# Changing a minibinder against a phage head-tail connector protein

The target was the phage gp6-like head-tail connector protein from the Rhizobium/Agrobacterium group.

Target sequence: MASVSLAEAKAHLRVDYPEDDAYVSTLINAAEGYISEIGVPTDKLASPPVKHAALLLVGHWFAFREAAAEKPPQAIAFGVDALVQPFREVSF

Starting binder: SEQEEREAKGFLELIDTIRKIVKKYLSKKDAEEANRMLDEIEKKVKSGEVGPVFILMELFNVAYKFVQKSGNKKFEKALQKAFFKWAMEND

Backbone model:
Amino acid sequence: MASVSLAEAKAHLRVDYPEDDAYVSTLINAAEGYISEIGVPTDKLASPPVKHAALLLVGHWFAFREAAAEKPPQAIAFGVDALVQPFREVSF
Amino acid sequence: SEQEEREAKGFLELIDTIRKIVKKYLSKKDAEEANRMLDEIEKKVKSGEVGPVFILMELFNVAYKFVQKSGNKKFEKALQKAFFKWAMEND
């Protein structure tokens, strides 16, 4: 279940095309999946910094769909870490 | 719109905070370079031509560049705190 709504993501991308709804929804799920995989608990996905981290990933992947760029910049990973680090749980 | 104005204000405040951090921790030359890059992002914020997520991406690009260049852990932590505080305040 995504904590970032489709409407929120579209507002932050400043897009209003219904043709992109399925793709943006897929990117939201992928972003929240990535954030969970790096150790952010599911109950923290609605926290404002974690939502911004998800939006950062969505924006990056959305831009690459429309550009021929091959590799995401390391700055995106840095940004996600900066926003979610206080919520991460480390497991051994 | 009203939401767009709040978003721009939040980014302008974040940029001002980043300028203070770069002045405090970076060399004079690196701070000048960082401020030139921030000036360009500030223009985009004020024009409203770029969606807020893309402004945030550009700010992280600048932050990452100078974290890498300086290798300064206190600079890195100060930036992370600024972005986190911004994110808490700009829902």
């Amino acid at each position: 279940m995504a904590s970032v709504s489709l409407a929120e993501a579209k507002a932050h991308l400043r897009v209003d095309y219904p043709e992109d709804d399925a793709y943006v929804s897929t990117l939201i799920n992928a972003a929240e999946g990535y954030i969970s995989e790096i150790g952010v608990p599911t109950d923290k996905l609605a926290s404002p910094p974690v939502k911004h981290a998800a939006l950062l990933l969505v924006g990056h992947w959305f831009a690459f769909r429309e550009a021929a760029a091959e590799k995401p910049p390391q700055a995106i990973a840095f940004g996600v870490d900066a926003l979610v680090q206080p919520f991460r749980e480390v497991s051994f | 719109s009203e939401q767009e104005e709040r978003e721009a204000k939040g980014f302008l405040e974040l940029i001002d905070t980043i300028r203070k951090i770069v002045k405090k921790y970076l060399s004079k030359k690196d701070a000048e370079e960082a401020n030139r890059m921030l000036d360009e992002i500030e223009k985009k914020v004020k024009s409203g031509e770029v969606g807020p997520v893309f402004i945030l991406m550009e700010l992280f690009n600048v932050a990452y560049k100078f974290v890498q260049k300086s290798g300064n852990k206190k600079f890195e932590k100060a930036l992370q705190k600024a972005f986190f505080k911004w994110a808490m305040e700009n829902d």

All structures and binding effects described here came from computational prediction, not laboratory measurement.

## Step 1: G10S

Gly10, in the binder's first helix, had no steady contact with the target. With G10S in place, predicted binding was about the same, and the starting design remained the baseline. Serine made no steady contact either, so its hydroxyl probably had little to offer. Elsewhere, binder Val50 lost a backbone hydrogen bond to target Arg14 at no apparent cost.

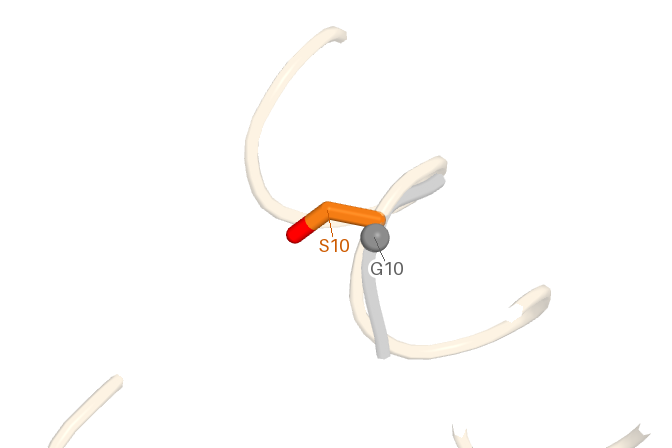
G10S, with no target residue near enough to draw; close-ups show old side chains in gray, new ones in orange and target residues in blue. In every panel, a dashed line is a polar contact in that particular model; the text follows the consensus of the predictions, so the two can differ.

## Step 2: N61D + M88L

Binder Asn61, in the third helix, grazed target Ala75, while Met88, in the fourth, rested on target Pro49. The pair was predicted to be neutral and was not kept. Aspartate still only brushed Ala75, and leucine preserved the Pro49 contact, suggesting that either hydrophobic side chain could cover that ring.

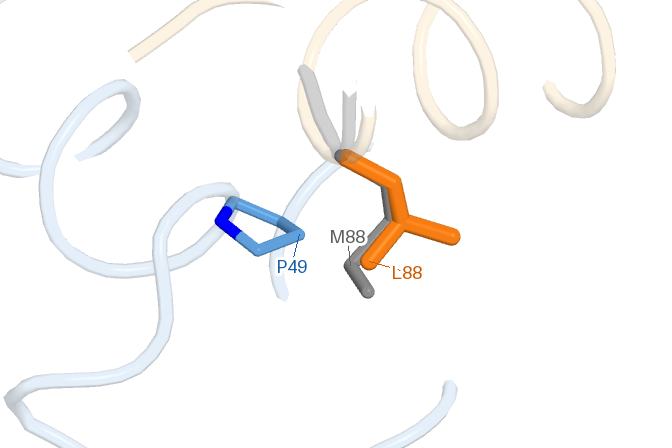
M88L beside target Pro49.

## Step 3: F60Y + A63L

In the binder's third helix, Phe60 lay against target Leu56, Phe78, Gly79, Ala82 and Leu83, and Ala63 just reached Phe78. The computed verdict was a loss, so the baseline stood. The variant could not be placed reliably on the target. Burying a hydroxyl in that nonpolar patch or crowding it with leucine could each have been responsible.

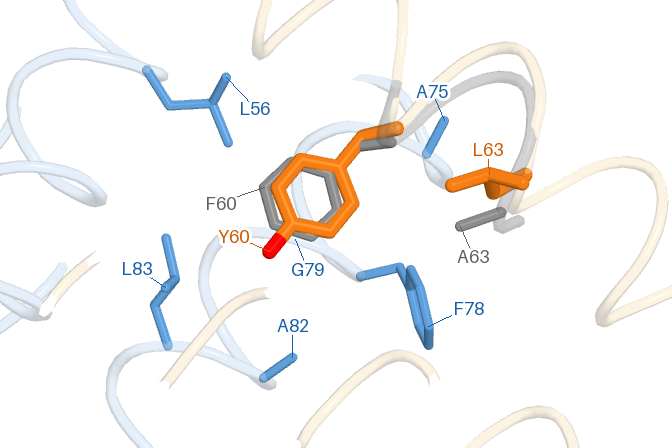
F60Y + A63L with target Leu56, Ala75, Phe78, Gly79, Ala82 and Leu83.

## Step 4: L56N + Y64W

The binder's Leu56 touched the target's own Leu56, and binder Tyr64 covered target Gln74, Ala75 and Phe78. Changing both had no net effect on modelled binding, and neither change was retained. Asparagine made only slight contact, while tryptophan kept all three of tyrosine's partners. The leucine contact may have been dispensable, although opposing effects could have cancelled.

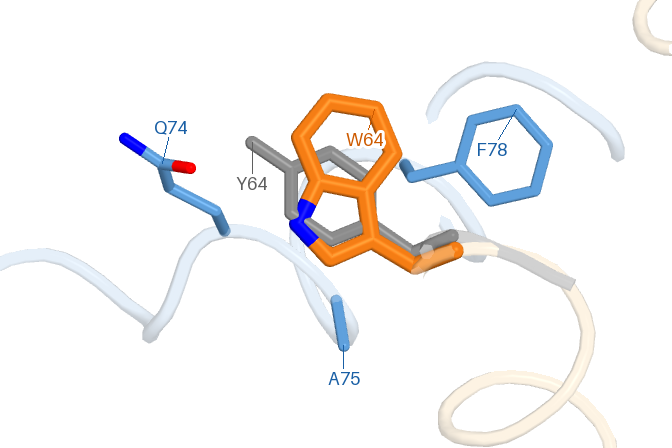
Y64W with target Gln74, Ala75 and Phe78.

## Step 5: Y64G

This change removed the side chain of binder Tyr64, which had lain across target Gln74, Ala75 and Phe78. Against the baseline, Y64G was predicted to be weaker and was dropped. No dependable bound arrangement emerged. Glycine offers no side chain for packing and tends to destabilize helices, either of which could explain why it fared differently from tryptophan.

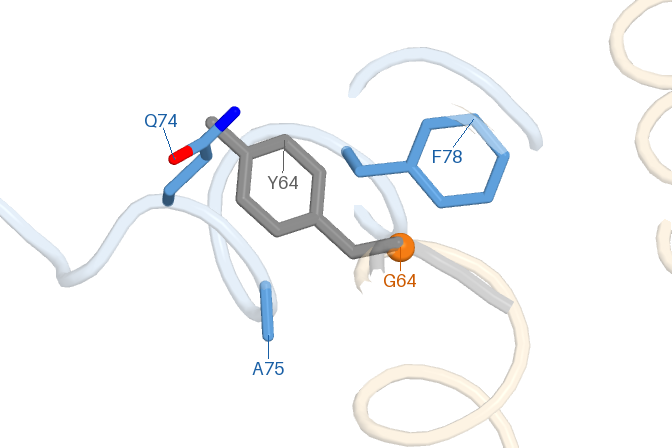
Y64G with target Gln74, Ala75 and Phe78.

## Step 6: G51A + N61Q

Gly51, in the loop before the binder's third helix, lightly touched target His12 and Arg14, and Asn61 grazed target Ala75. This variant was predicted to bind more strongly and became the baseline.

Ala51 settled against target Leu13 and Arg14, while Gln61 remained peripheral. Binder Phe54 gained contact with target Ala63, and the backbone hydrogen bond from binder Val50 to Arg14 disappeared. The added methyl group may have filled a gap and steadied the loop, but neither change was tested alone.

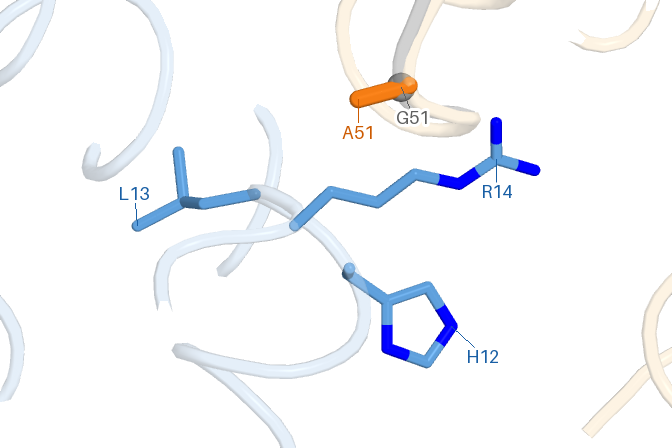
G51A with target His12, Leu13 and Arg14.

## Step 7: Q80R

Gln80, in the binder's fourth helix, leaned on target Phe78 and Ala82. With Q80R in place, the model indicated better binding, and the change joined the baseline. Arginine lay against target Asp81 and Ala82 and formed a salt bridge with Asp81. Its long, positively charged side chain probably helped by pairing with a carboxylate that glutamine had left unused.

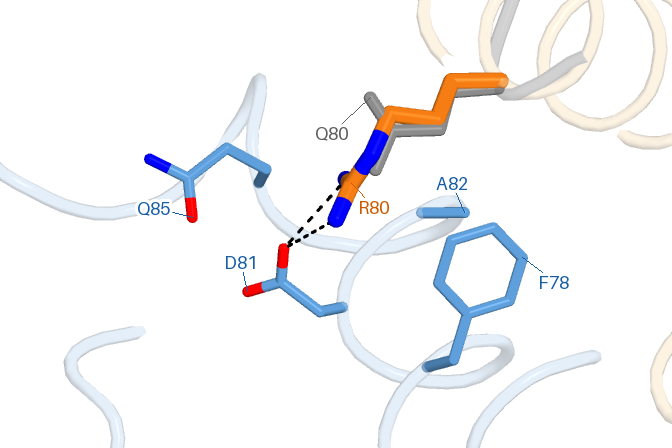
Q80R with target Phe78, Asp81, Ala82 and Gln85.

## Step 8: G48Y + M57K + N90L

The binder's loop residues Gly48 and Asn90 made backbone hydrogen bonds to target Arg14 and His52, respectively. Met57, in its third helix, contacted target Leu56, Gly59, His60 and Ile76. The prediction was for a worse binder, and the set was discarded.

Tyr48 kept the backbone bond, but Leu90 merely rested against His52, and binder Ala87 lost contact with that histidine. Lys57 hydrogen-bonded to His60 and retained Ile76 while giving up Leu56 and Gly59. A charge on this largely nonpolar surface and the loosening around His52 were both plausible costs.

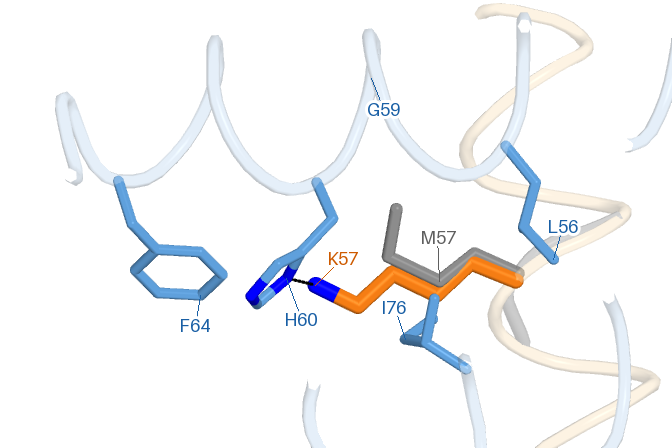
M57K with target Leu56, Gly59, His60, Phe64 and Ile76.

## Step 9: R80Q + F84Y

Binder Arg80 paired with target Asp81 and touched Ala82. One helical turn along, Phe84 sat among target Pro49, Leu83, Pro86 and Phe87. The computed verdict was a large loss, leaving the baseline in place. Gln80 kept only Ala82, and Tyr84 no longer contacted Leu83. The reversion undid step 7, and tyrosine's hydroxyl may have added a penalty in the hydrophobic pocket.

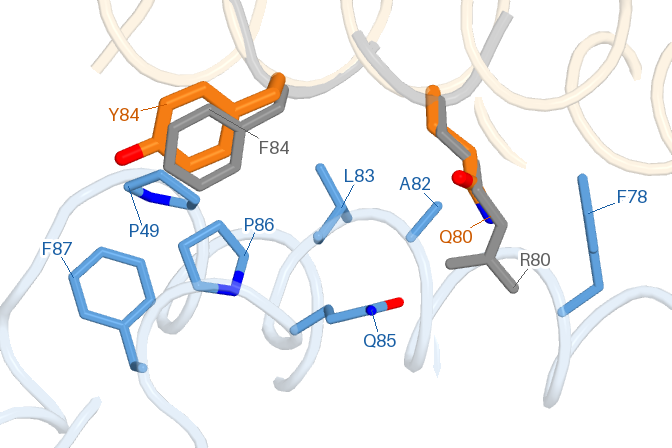
R80Q + F84Y with target Pro49, Phe78, Ala82, Leu83, Gln85, Pro86 and Phe87.

## Step 10: E7W + V50W + Y64I

Binder Glu7, in the first helix, and Val50, in a loop, only skimmed target Arg14. Binder Tyr64 now hydrogen-bonded to target Gln74 alongside its usual packing. Together, the changes left predicted binding about level and were not adopted.

Trp7 reached target Ala11 and His12, Trp50 made a backbone hydrogen bond to Arg14, and Ile64 kept Ala75 and Phe78 but lost Gln74. Binder Glu4 gained a salt bridge to Arg14, and binder Gln68 a hydrogen bond to Gln74. These additions may simply have offset what tyrosine had provided.

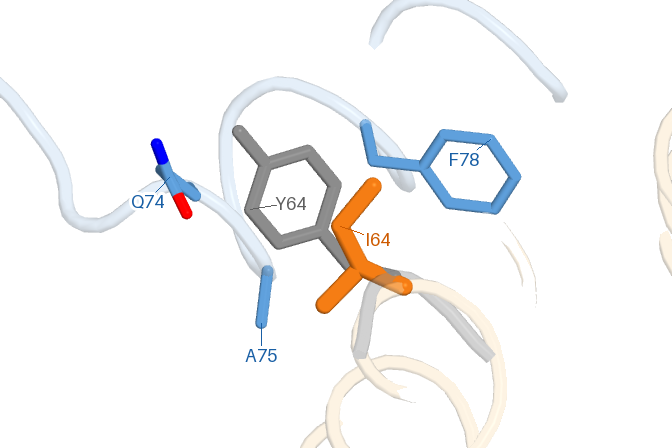
Y64I with target Gln74, Ala75 and Phe78.

## Step 11: E49D + L56A + M57I

Binder Glu49, in a loop, brushed target Arg14, and binder Leu56 met target Leu56. Binder Met57 spanned target Leu56, Gly59, His60 and Ile76. Against the baseline, this trio was predicted to be stronger, and all three changes were carried forward.

Asp49 and Ala56 made only glancing contacts, and Ile57 touched just Gly59 and Ile76, so the contacts did not explain the gain. Smaller or less flexible side chains may have let the helix sit more comfortably, but no single change could be credited.

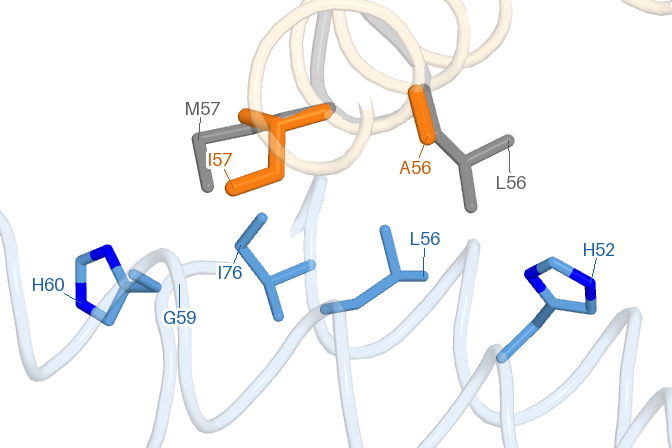
L56A + M57I with target His52, Leu56, Gly59, His60 and Ile76.

## Step 12: A87G

Ala87, late in the binder's fourth helix, fitted against target Pro49 and His52. The glycine variant was predicted to bind more weakly and was set aside. Gly87 only skimmed target Pro48, Pro49, His52 and Leu83, although binder Trp86 gained contact with Leu83. Alanine's methyl group probably both filled a small space and supported the helix.

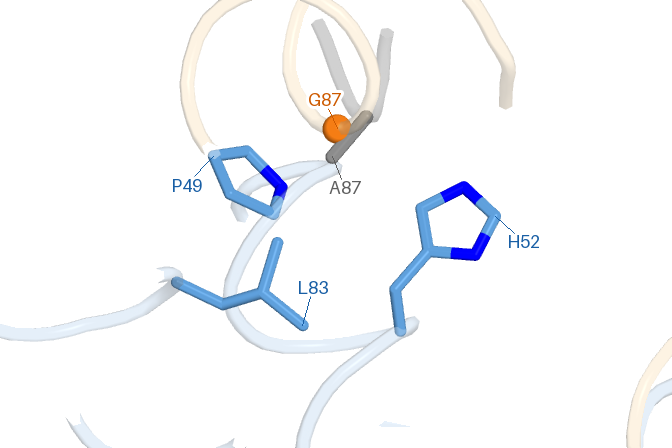
A87G with target Pro49, His52 and Leu83.

## Step 13: R80L

In this baseline, binder Arg80 lay along target Phe78, Asp81 and Ala82, forming its salt bridge with Asp81. With R80L in place, predicted binding was much worse, so arginine stayed.

Leucine retained Phe78 and Ala82 but lost Asp81. Binder Phe84 also lost target Leu83, while binder Ile57 gained target His60. Together with step 7, this suggested that nonpolar packing at position 80 could not replace the charge pair.

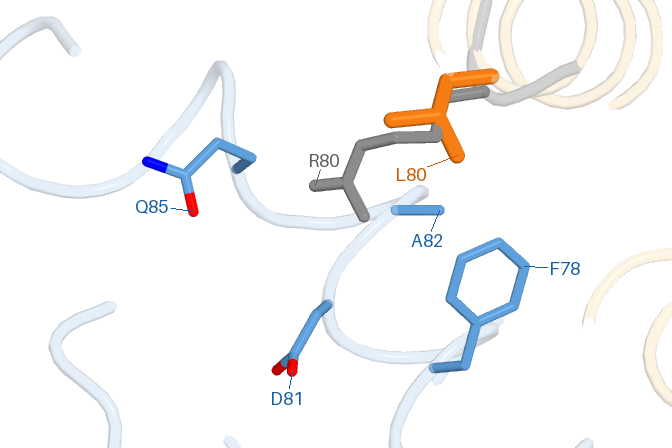
R80L with target Phe78, Asp81, Ala82 and Gln85.

## Step 14: E76Y

Glu76, in the binder's fourth helix, rested against target Phe78. The tyrosine variant was modelled as a poorer binder and was not kept. Tyr76 still met Phe78, and binder Ala63 now did too, but the Arg80 salt bridge and Phe84's contact with target Leu83 disappeared. The ring may have shifted the helix, or removing glutamate may have deprived Arg80 of a neighbor that helped orient it.

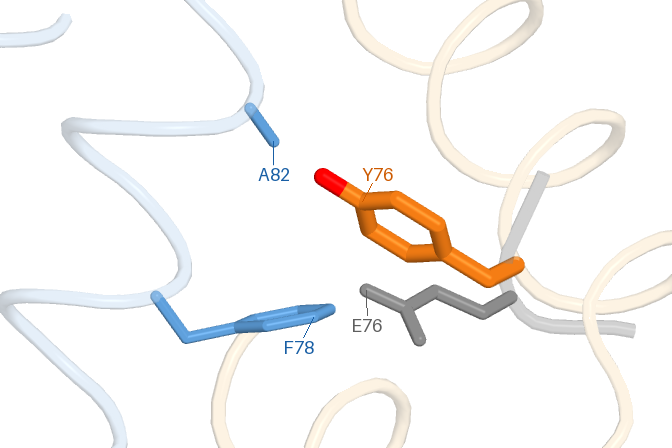
E76Y with target Phe78 and Ala82.

## Step 15: R80K + F84V

Binder Arg80 bridged to target Asp81, and Phe84 occupied the pocket of target Pro49, Leu83, Pro86 and Phe87. The computed verdict was a loss, and the baseline held.

Lys80 touched target Phe78 and Ala82 but formed no salt bridge despite its charge. Val84 reached only Pro86, while binder Met88 picked up target Pro48. Lysine's shorter reach and valine's smaller volume could both have contributed.

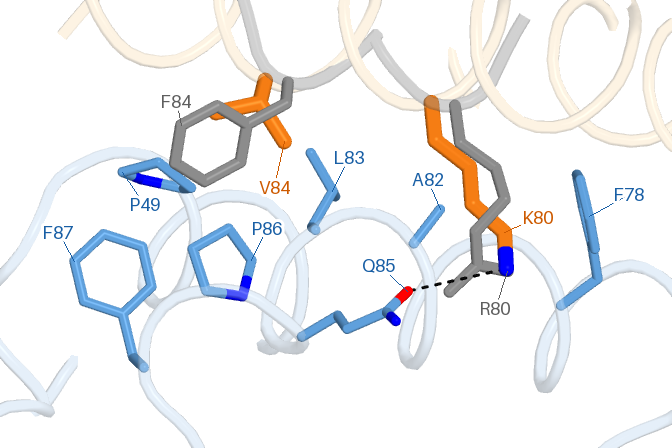
R80K + F84V with target Pro49, Phe78, Ala82, Leu83, Gln85, Pro86 and Phe87.

## Step 16: G48D + F84M + A87L

Binder Gly48 made a backbone hydrogen bond to target Arg14, Phe84 filled its hydrophobic pocket, and Ala87 nestled against target Pro49 and His52. The combination severely impaired predicted binding and was rejected. With no trustworthy model of the complex, the cause remained uncertain. Aspartate may have strained the loop, methionine lacked the flat ring, and leucine may have overfilled alanine's space.

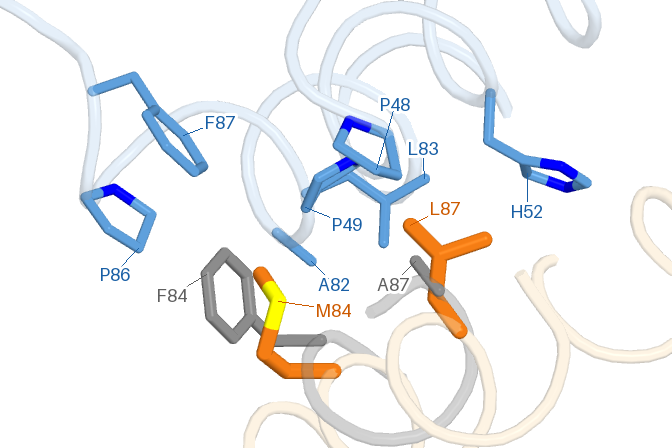
F84M + A87L with target Pro48, Pro49, His52, Ala82, Leu83, Pro86 and Phe87.

## Step 17: P52D + Y64I + E76P

Pro52, at the start of the binder's third helix, contacted target His12 and Arg14. Binder Tyr64 hydrogen-bonded to target Gln74 and covered Ala75 and Phe78, and binder Glu76 also touched Phe78. Against the baseline, the variant was predicted to be far weaker and was discarded.

Asp52 hydrogen-bonded to His12 but lost Arg14, Ile64 kept the packing without the hydrogen bond, and Pro76 made no steady contact. Binder Val53 lost both its backbone bond and its packing with His12, and binder Ile57 lost target Gly59. Since Y64I had been tolerated in step 10, albeit with different partners, removing one proline and placing another inside a helix seemed the likelier causes.

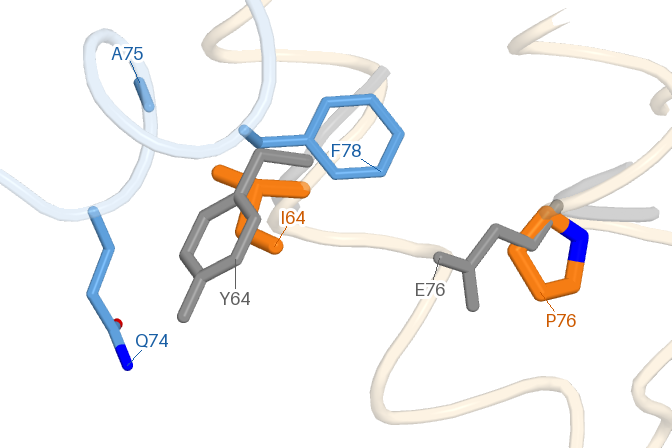
Y64I + E76P with target Gln74, Ala75 and Phe78.

## The final design and what the target favors

The best design came from step 11 and carried E49D + G51A + L56A + M57I + N61Q + Q80R. It was predicted to bind far better than the start, with a confidently modelled interface.

Final binder: SEQEEREAKGFLELIDTIRKIVKKYLSKKDAEEANRMLDEIEKKVKSGDVAPVFIAIELFQVAYKFVQKSGNKKFEKALRKAFFKWAMEND

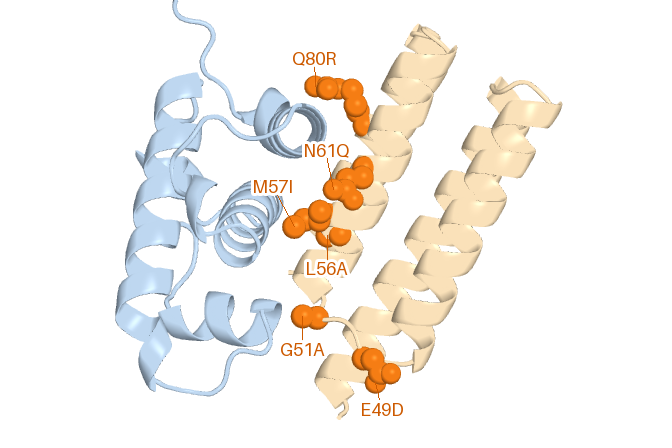
The final complex, with the target in pale blue, the binder in pale orange and side chains that differ from the start as orange spheres.

The predictions favored a largely hydrophobic face on the binder's third and fourth helices. Phe60 covered the patch around target Leu56, Phe78 and Leu83, and Phe84 filled the pocket between target Pro49 and Phe87. Every variant replacing either ring fared worse, though always alongside other changes. Position 64 appeared to need a bulky side chain over target Ala75 and Phe78, while position 87 suited a small alanine against target Pro49 and His52.

The clearest polar preference was binder Arg80 paired with target Asp81, ideally with binder Glu76 retained nearby. Near target His12, Leu13 and Arg14, the favored design used compact nonpolar residues, Ala51, Pro52 and Val53, plus backbone hydrogen bonds from Gly48 and Val53. Binder Phe54 and Ile57 continued the packing over target Gly59. At the binder's tail, Asn90 made a backbone hydrogen bond to target His52, and Asp91 paired with target Lys51.

The predictions argued against glycine at binder positions 64 and 87 and against giving up Arg80. More tentatively, they disfavored a hydroxyl at 60 or 84, a charge at 52 or 57, extra bulk at 87 and proline at 76.